The binder covers a surface of a flavodoxin-like domain-containing protein from Desulfurococcaceae that is made of two helical stretches and nearby loops. One helix displays mostly nonpolar and aromatic side chains, the other carries positive charges, and the loops mix hydrophobic and acidic residues.

Target sequence: MNICIVYYSKTGKTHRVVEYIKKRLEERGTKVKIFFVAPTKEYFNKFLHLNPRILYEVLAKKTIEITNIVIDQNTCSMLIIATPVWWGSASPPIYTFIEKYSGRYGNPVYCIATADLEIDYASKLKRELDEKRYNVIDCISIVNLDRDMDKLNRFIESIINRFTS

The starting design is an 80-residue minibinder with two helices: SLEEEIEELEAEIAELKAQLDEYYMELAELSKRGDPEASRRMFEIFDEMDPIKEEMAAKLKEIFKLEDKLEEEEEEEEEQ

This is the structural model for those sequences.
């Protein structure tokens, strides 16, 4: 029985949040599996806002070719989806993952949206996942680990309580 | 020219981006409140932003087509 974390990170911000969550869950005796989802052709430009291909993919809600990962309800008793927010939406690798498993994963789901602005992207992402028939328990919005540590710790404790009950 | 058409589309995209930026500023203010009315307005804004994003995507797709035409013209000139 594992908690599975599926994420993408370009600049490392989302990665640091995921590593913190993994560490805290493992300290409490939880088995955690990490699935890094990336486009098969990684985005070259350091400045994402200067890459019109990324902008188009996000705005048009395009699915892309991503690294091959497989999850199932027997291996993953819970799923945490973590994504940077680009132009108000999940990054294309994570959007593609969400489309792939729409209606095909029935266990509890938690989500994390990382962004530069403190906007309630969590509520938007939850609505989107609900519409795609995920069993979403809770979503949070994170600007960065240091600033949002208390919020993140409460989120983790909620996950642990549900997993152990 | 194809270059002039691309520049015009880029200017239109910048104008649409400015409209989205105004929405992002309002979303940030609403996110500070946390009450049900703020939440309802935020979802209205998310929905109002969708057609703007769609228009930007269409203009980007047109730019990609024009860039393909430019490449074709350059290849034809080199073959002469």
């Amino acid at each position: 029985m594992n908690i599975c974390i599926v994420y993408y990170s370009k600049t490392g911000k989302t990665h640091r949040v995921v590593e913190y969550i993994k560490k805290r869950l493992e300290e409490r005796g939880t088995k955690v599996k990490i699935f890094f989802v990336a486009p098969t052709k990684e985005y070259f430009n350091k400045f994402l806002h200067l890459n019109p291909r990324i902008l188009y993919e996000v705005l048009a809600k395009k699915t892309i070719e991503i690294t091959n990962i497989v999850i199932d309800q027997n291996t993953c008793s819970m799923l945490i989806i973590a994504t940077p927010v680009w132009w108000g939406s999940a990054s294309p690798p994570i959007y593609t993952f969400i489309e792939k498993y729409s209606g095909r994963y029935g266990n509890p789901v938690y989500c994390i949206a990382t962004a530069d602005l403190e906007i309630d992207y969590a509520s938007k992402l939850k609505r989107e996942l609900d519409e795609k028939r995920y069993n979403v328990i809770d979503c949070i919005s994170i600007v960065n680990l240091d600033r949002d540590m208390d919020k993140l710790n409460r989120f983790i404790e909620s996950i642990i309580n549900r997993f152990t009950s | 020219s194809l270059e002039e058409e691309i520049e015009e589309l880029e200017a239109e995209i910048a104008e649409l981006k400015a409209q989205l930026d105004e929405y992002y500023m309002e979303l940030a203010e609403l996110s500070k409140r946390g009450d049900p009315e703020a939440s309802r307005r935020m979802f209205e804004i998310f929905d109002e932003m969708d057609p703007i994003k769609e228009e930007m995507a269409a203009k980007l797709k047109e730019i990609f087509k024009l860039e393909d035409k430019l490449e074709e013209e350059e290849e034809e000139e080199e073959e002469q």

All structures and binding outcomes here are computational estimates, and none has been measured. Each mutant is built on the running best and compared with it. Mutations always refer to the binder.

## Mutant 1: E10Y+K32R

The computed result for E10Y+K32R is tighter binding than in the starting design. Neither original residue, both on helix 1, holds a steady contact with the target. The new Y10 just grazes target P52, while R32 stays free. An aromatic ring can shelter a proline's nonpolar surface, but so faint a contact is an uncertain explanation. Both mutations are carried forward.

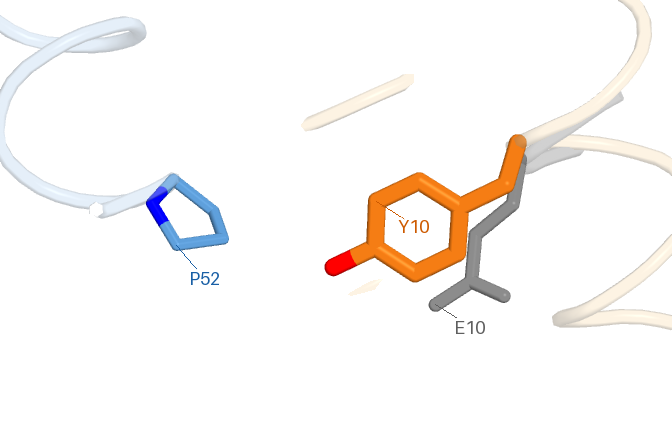
E10Y is shown with target P52, with the old side chain in gray, the new one in orange and the target residue in blue. In every panel, a dashed line is a polar contact in that particular model; the text counts only contacts that most of the models share.

## Mutant 2: F46E+K53S+F64D

When F46E+K53S+F64D is applied, predicted binding weakens greatly. On helix 2 of the running best, F46 lies against target K124, and F64 against target P52, R53 and Y56. K53 touches target L59 and hydrogen bonds to the backbone of target W87. The mutant cannot be placed reliably, perhaps because two acids and a short serine cannot replace so much nonpolar surface.

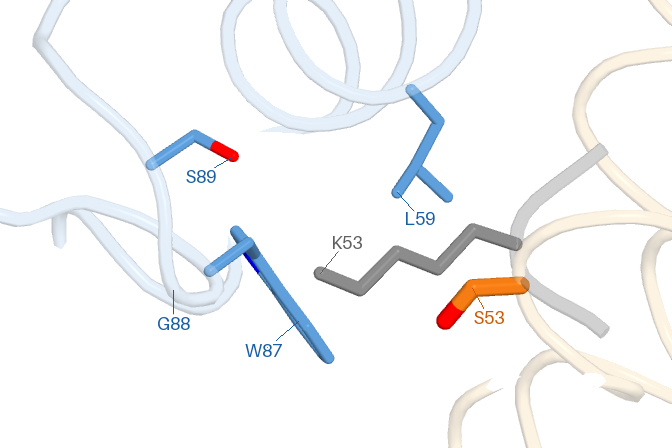
K53S is shown with target L59, W87, G88 and S89.

## Mutant 3: K53Y+L60V

The predicted binding outlook for K53Y+L60V is strongly negative. Y53 keeps the lysine's contact with target L59 and its hydrogen bond, and now also rests against target W87. V60 meets target P52, L55 and Y56 as leucine does. Binder Y24 loses its hydrogen bond to the W87 backbone, but the contacts otherwise say little about so large a drop.

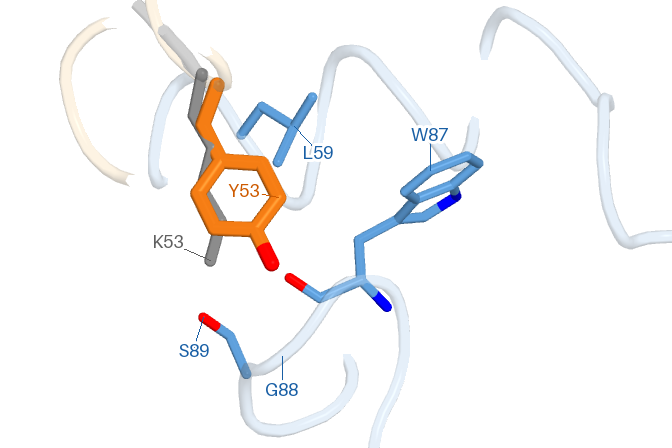
K53Y appears beside target L59, W87, G88 and S89.

## Mutant 4: A28M+S31T+Q80N

Should the binder carry A28M+S31T+Q80N, its affinity is expected to rise. On helix 1, A28 scarcely reaches target E118 and I119, whereas the longer M28 settles against target L117 and I119. T31 retains serine's contact with I119 and its hydrogen bond to the backbone of target D120, and adds packing against E118 and D120. Binder Y24 gains target L117 but loses its hydrogen bond to target W87. Terminal position 80 stays unengaged. Fuller coverage of the loop around I119 plausibly explains the gain, and all three mutations join the running best.

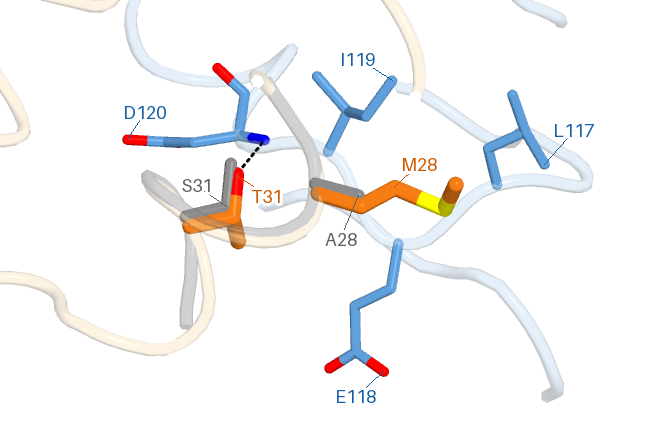
S31T and A28M are drawn with target L117, E118, I119 and D120.

## Mutant 5: F43Y+M56K+A57V

Much weaker binding is computed for F43Y+M56K+A57V. In the running best, F43 rests on target S123, K124 and R127, M56 on target L59 and W87, and A57 on target Y56, L59 and A60. No dependable bound structure emerges for the mutant. A charge among nonpolar neighbors, crowding at position 57 or the added hydroxyl could each contribute.

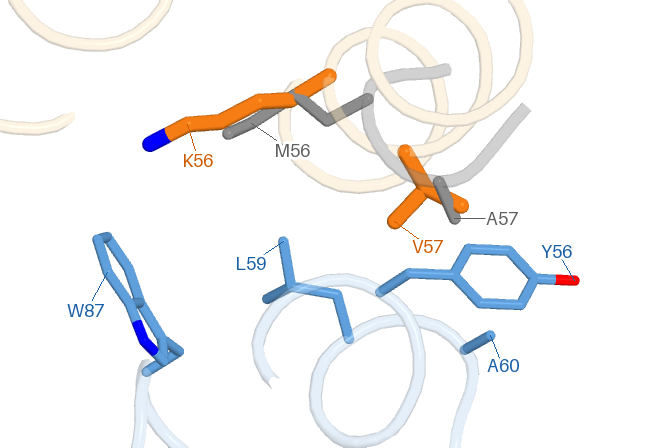
A57V and M56K are shown with target Y56, L59, A60 and W87.

## Mutant 6: Y24M+M28L

When Y24M+M28L is applied, modelled binding persists about unchanged. Both original residues touch target L117 and I119. Their replacements keep I119 and release L117, while L28 picks up target E118 and binder K61 gains target Y56. These exchanges may balance, suggesting that the loop accepts several nonpolar shapes. The running best stays as it is.

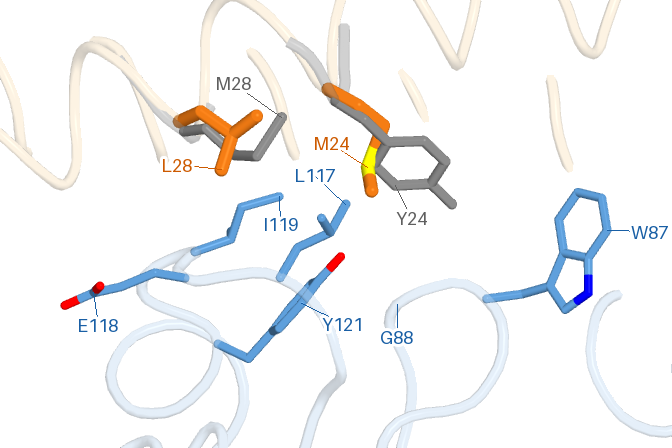
Y24M and M28L appear with target W87, G88, L117, E118, I119 and Y121.

## Mutant 7: K17L+L20E+K53V

For K17L+L20E+K53V, the binding prediction is sharply unfavorable. All three original residues engage target W87: K17 and L20 lie against it from helix 1, and K53 bonds to its backbone. The mutant's position on the target is unresolved. Valine's side chain cannot donate that hydrogen bond, and glutamate probably suits the tryptophan ring less well than leucine does.

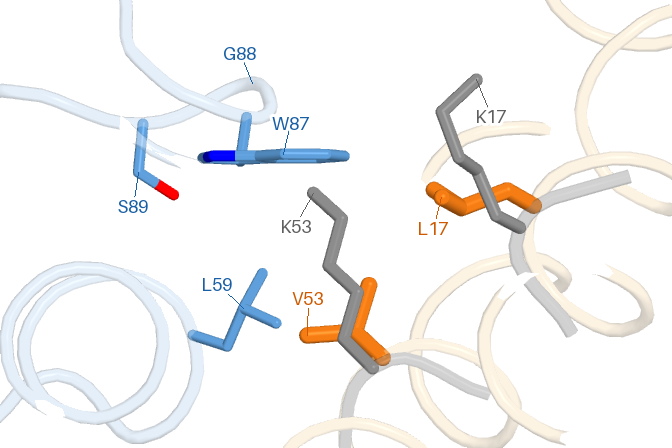
K53V and K17L are drawn with target L59, W87, G88 and S89.

## Mutant 8: L27V+D47E

Should the binder carry L27V+D47E, its predicted affinity falls steeply. V27 still touches target I119, but E47 loses the salt bridge that D47 makes with target R127. The charge is conserved, so the acid's placement may be what matters. Helix 1 also loses packing, from L20, Y24 and T31 to target W87, L117 and E118 respectively, although Y24 regains its hydrogen bond to W87. Either mutation could be responsible.

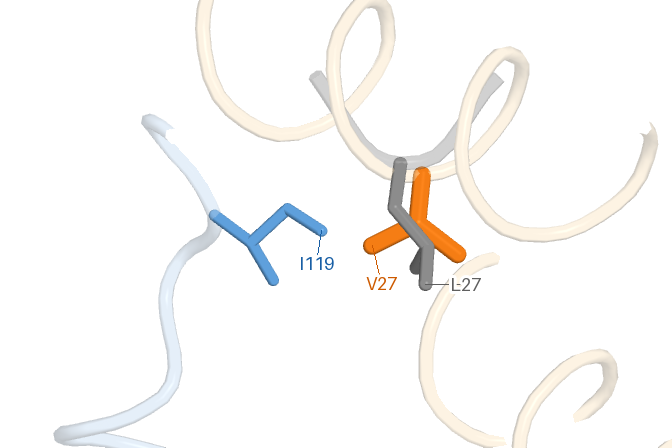
L27V is shown beside target I119.

## Mutant 9: Y10R+T31S

Weaker binding is computed for Y10R+T31S. R10 gives up the tyrosine's glancing contact with target P52. S31 keeps target I119 and the hydrogen bond to the backbone of target D120, but no longer packs against E118 or D120, and binder Y24 leaves target L117. This fits a useful role for threonine's methyl group without isolating it.

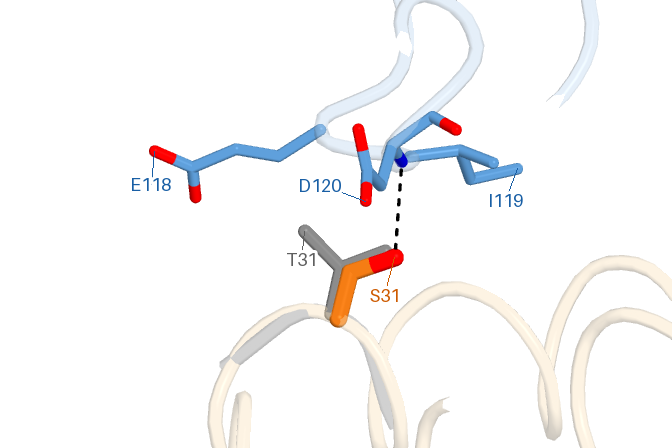
T31S appears with target E118, I119 and D120.

## Mutant 10: K17M+L60I

With K17M+L60I applied, binding is expected to weaken greatly. M17 still lies on target W87 and I60 on target L55 and Y56, so the contacts do not explain the loss. Lysine's charge may favor the tryptophan ring, or isoleucine, which branches nearer the backbone, may fit less well than leucine.

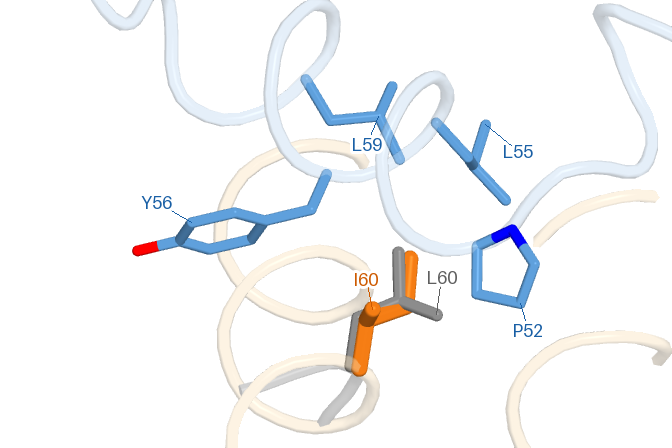
L60I is drawn with target P52, L55, Y56 and L59.

## Mutant 11: F43Y+A57G

The modelled binding outlook for F43Y+A57G is strongly negative. Y43 keeps target R127 but loses S123 and K124. G57, lacking alanine's methyl group, loses target Y56, L59 and A60. Binder L20 and Y24 also part from target W87 and I119, respectively. Thinner packing at both sites is a likely cause, and glycine may also loosen helix 2.

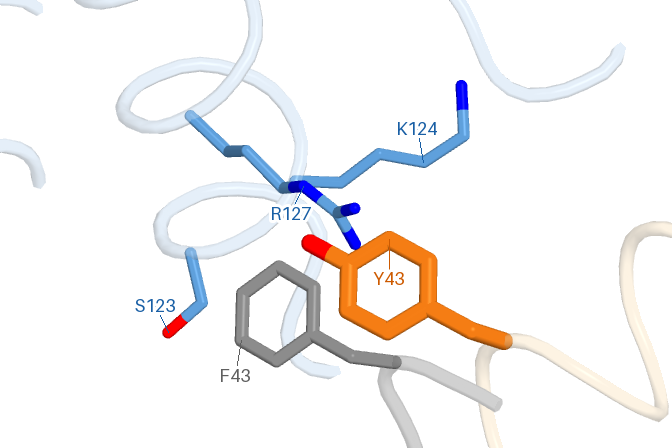
F43Y is shown with target S123, K124 and R127.

## Mutant 12: Y10F+F64G

Should the binder carry Y10F+F64G, its affinity is predicted to fall. F10 loses the light touch on target P52, and G64 has no side chain to cover target P52, R53 and Y56. Binder L20, M56 and A57 lose target W87, L59 and Y56, respectively. Removing the F64 ring is the more obvious suspect, though the two mutations are not separated.

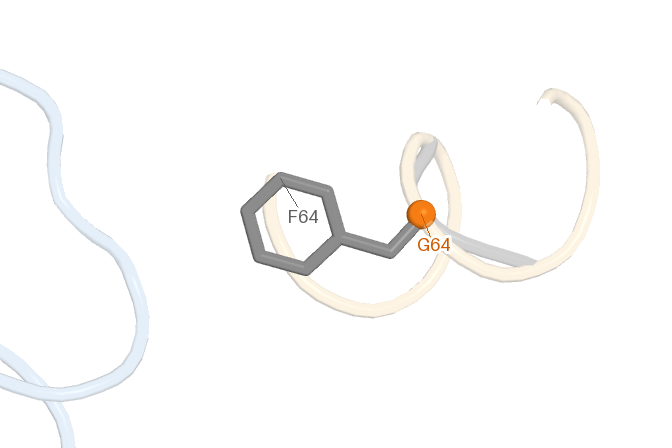
F64G is shown with the old binder laid onto the new pose, and no target residue is near enough to draw.

## Mutant 13: E54A+E71A

Computed binding for E54A+E71A is essentially unaltered. Neither helix 2 position engages the target steadily, as glutamate or as alanine, which probably explains the tolerance. Binder L20 loses target W87 at no evident cost. The mutations are not kept.

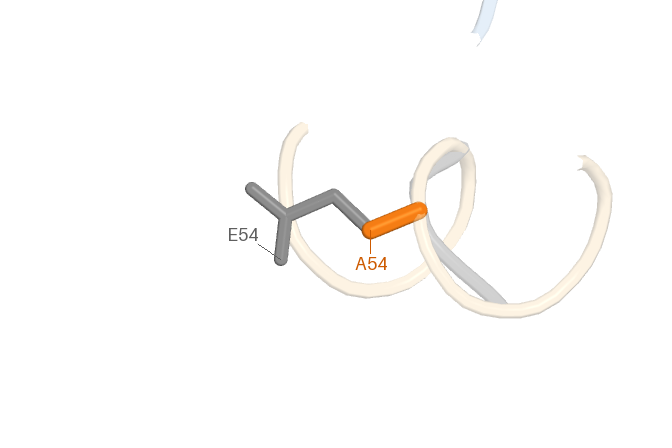
E54A is shown with no target residue close enough to draw.

## Mutant 14: L27F+F43Y

When L27F+F43Y is applied, predicted binding weakens sharply. In the running best, L27 meets target I119, and F43 meets target S123, K124 and R127. The mutant yields no trustworthy complex. Both replacements are larger and might disturb a close fit, one with a rigid ring and the other with a polar hydroxyl.

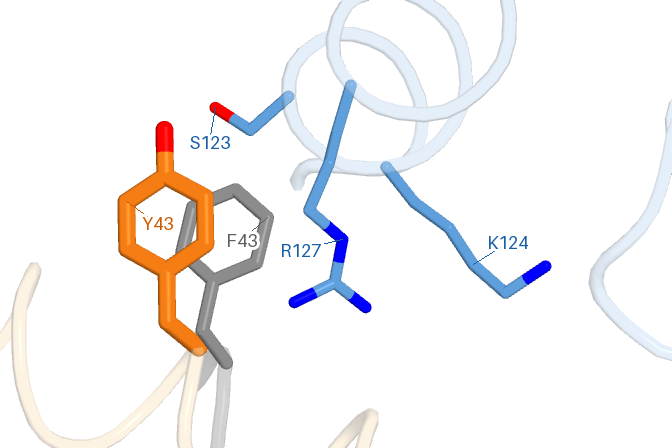
F43Y appears beside target S123, K124 and R127.

## Mutant 15: L27F+L60Q

The computed outlook for L27F+L60Q is much poorer binding. The original leucines touch target I119 from position 27, and target L55 and Y56 from position 60. The new arrangement is too uncertain to assign contacts. Glutamine's amide is probably a poor partner for this nonpolar patch, and the bulk of F27 may also interfere.

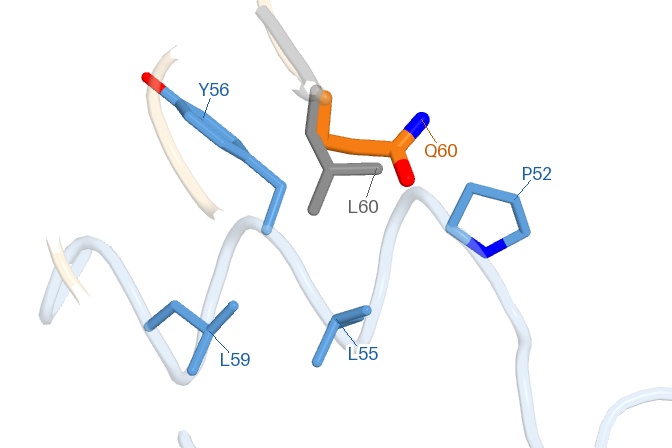
L60Q is laid onto the earlier design's pose, with target P52, L55, Y56 and L59.

## Mutant 16: F43W+K53L+A57V

Should the binder carry F43W+K53L+A57V, a large fall in affinity is expected. W43 and V57 keep their predecessors' partners, and L53 still touches target L59. Leucine removes a positive charge near target K124, but also the hydrogen bond to target W87. Binder D47 loses its salt bridge with target R127, while K61 gains target Y56. The lost polar links may outweigh any relief from repulsion.

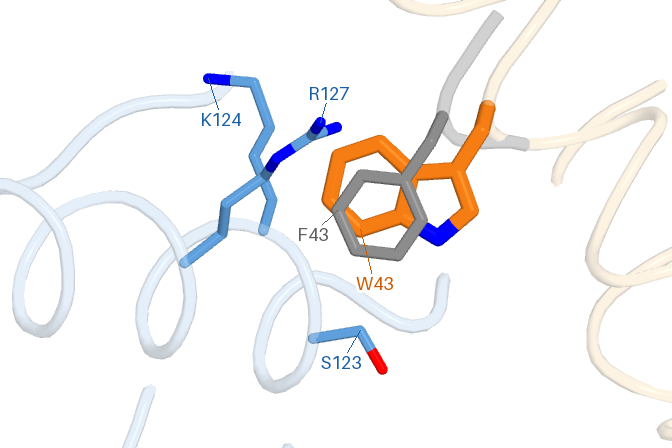
F43W is drawn with target S123, K124 and R127.

## Mutant 17: D47L+M56L+F64V

Far weaker binding is computed for D47L+M56L+F64V. L47 cannot form the salt bridge with target R127, and the smaller V64 keeps target P52 and R53 but loses Y56. L56 retains target L59 and W87, while binder A57 loses target A60. New contacts from binder K61 to target Y56 and I63 to target P52, plus a salt bridge from D68 to target R53, apparently do not compensate.

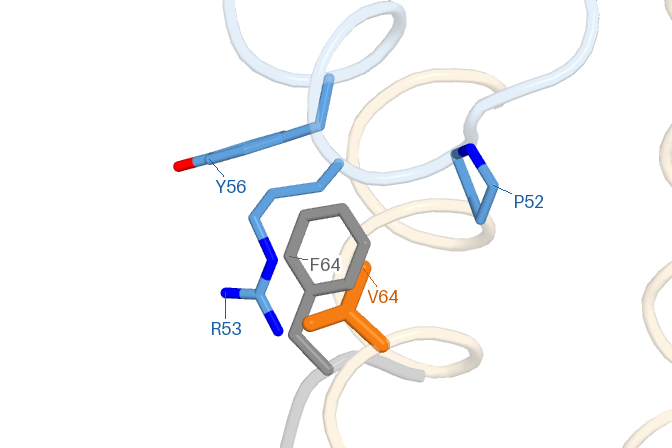
F64V is shown with target P52, R53 and Y56.

## Mutant 18: Y24D+K61E

When Y24D+K61E is applied, binding is predicted to strengthen. D24 touches target L117 and I119 as tyrosine does. E61 rests against target Y56, which K61 only brushes, and binder L20 loses target W87. The added negative charge might complement the site's basic residues, but no new salt bridge appears, and neither mutation can be credited alone. Both are kept.

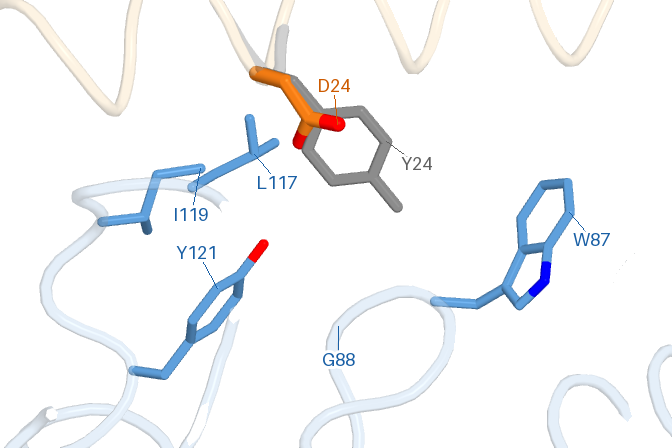
Y24D appears with target W87, G88, L117, I119 and Y121.

## The resulting design

The overall best is mutant 18, which carries E10Y+Y24D+A28M+S31T+K32R+K61E+Q80N and is predicted to bind far better than the start, with a confidently modelled interface.

Final sequence: SLEEEIEELYAEIAELKAQLDEYDMELMELTRRGDPEASRRMFEIFDEMDPIKEEMAAKLEEIFKLEDKLEEEEEEEEEN

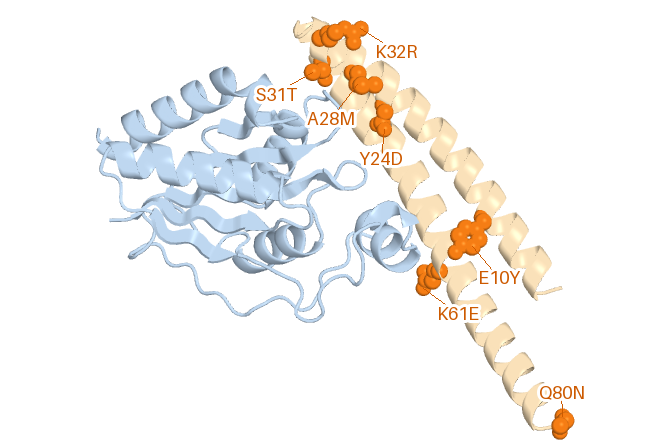
The whole final complex shows the target in pale blue and the binder in pale orange, with side chains that differ from the start as orange spheres.

Because every mutant combines mutations, preferences at single positions remain inferences. On binder helix 1, the predictions favor covering the target loop from L117 to D120 with leucine at 27, methionine or leucine at 28, and threonine at 31, which offers both packing and a hydrogen bond. Position 24 accepts quite different side chains, with aspartate in the best design. K17 is best left against target W87.

On binder helix 2, the predictions favor keeping the original contact residues. F43 and F46 supply rings against target K124 and its neighbors, D47 supplies a short acid for target R127, and K53 donates a hydrogen bond to the backbone of target W87. Flexible M56, small A57, L60 and aromatic F64 cover the target helix from P52 to A60, joined by the new E61 at target Y56.

The predictions disfavor adding charge or polarity at those nonpolar positions, cutting them back to glycine, or giving up the polar links at 47 and 53. Even conservative replacements at binder positions 27, 43, 47, 57 and 60 occur only in mutants with much weaker predicted binding, suggesting that this target asks for a close match in shape as well as in chemistry.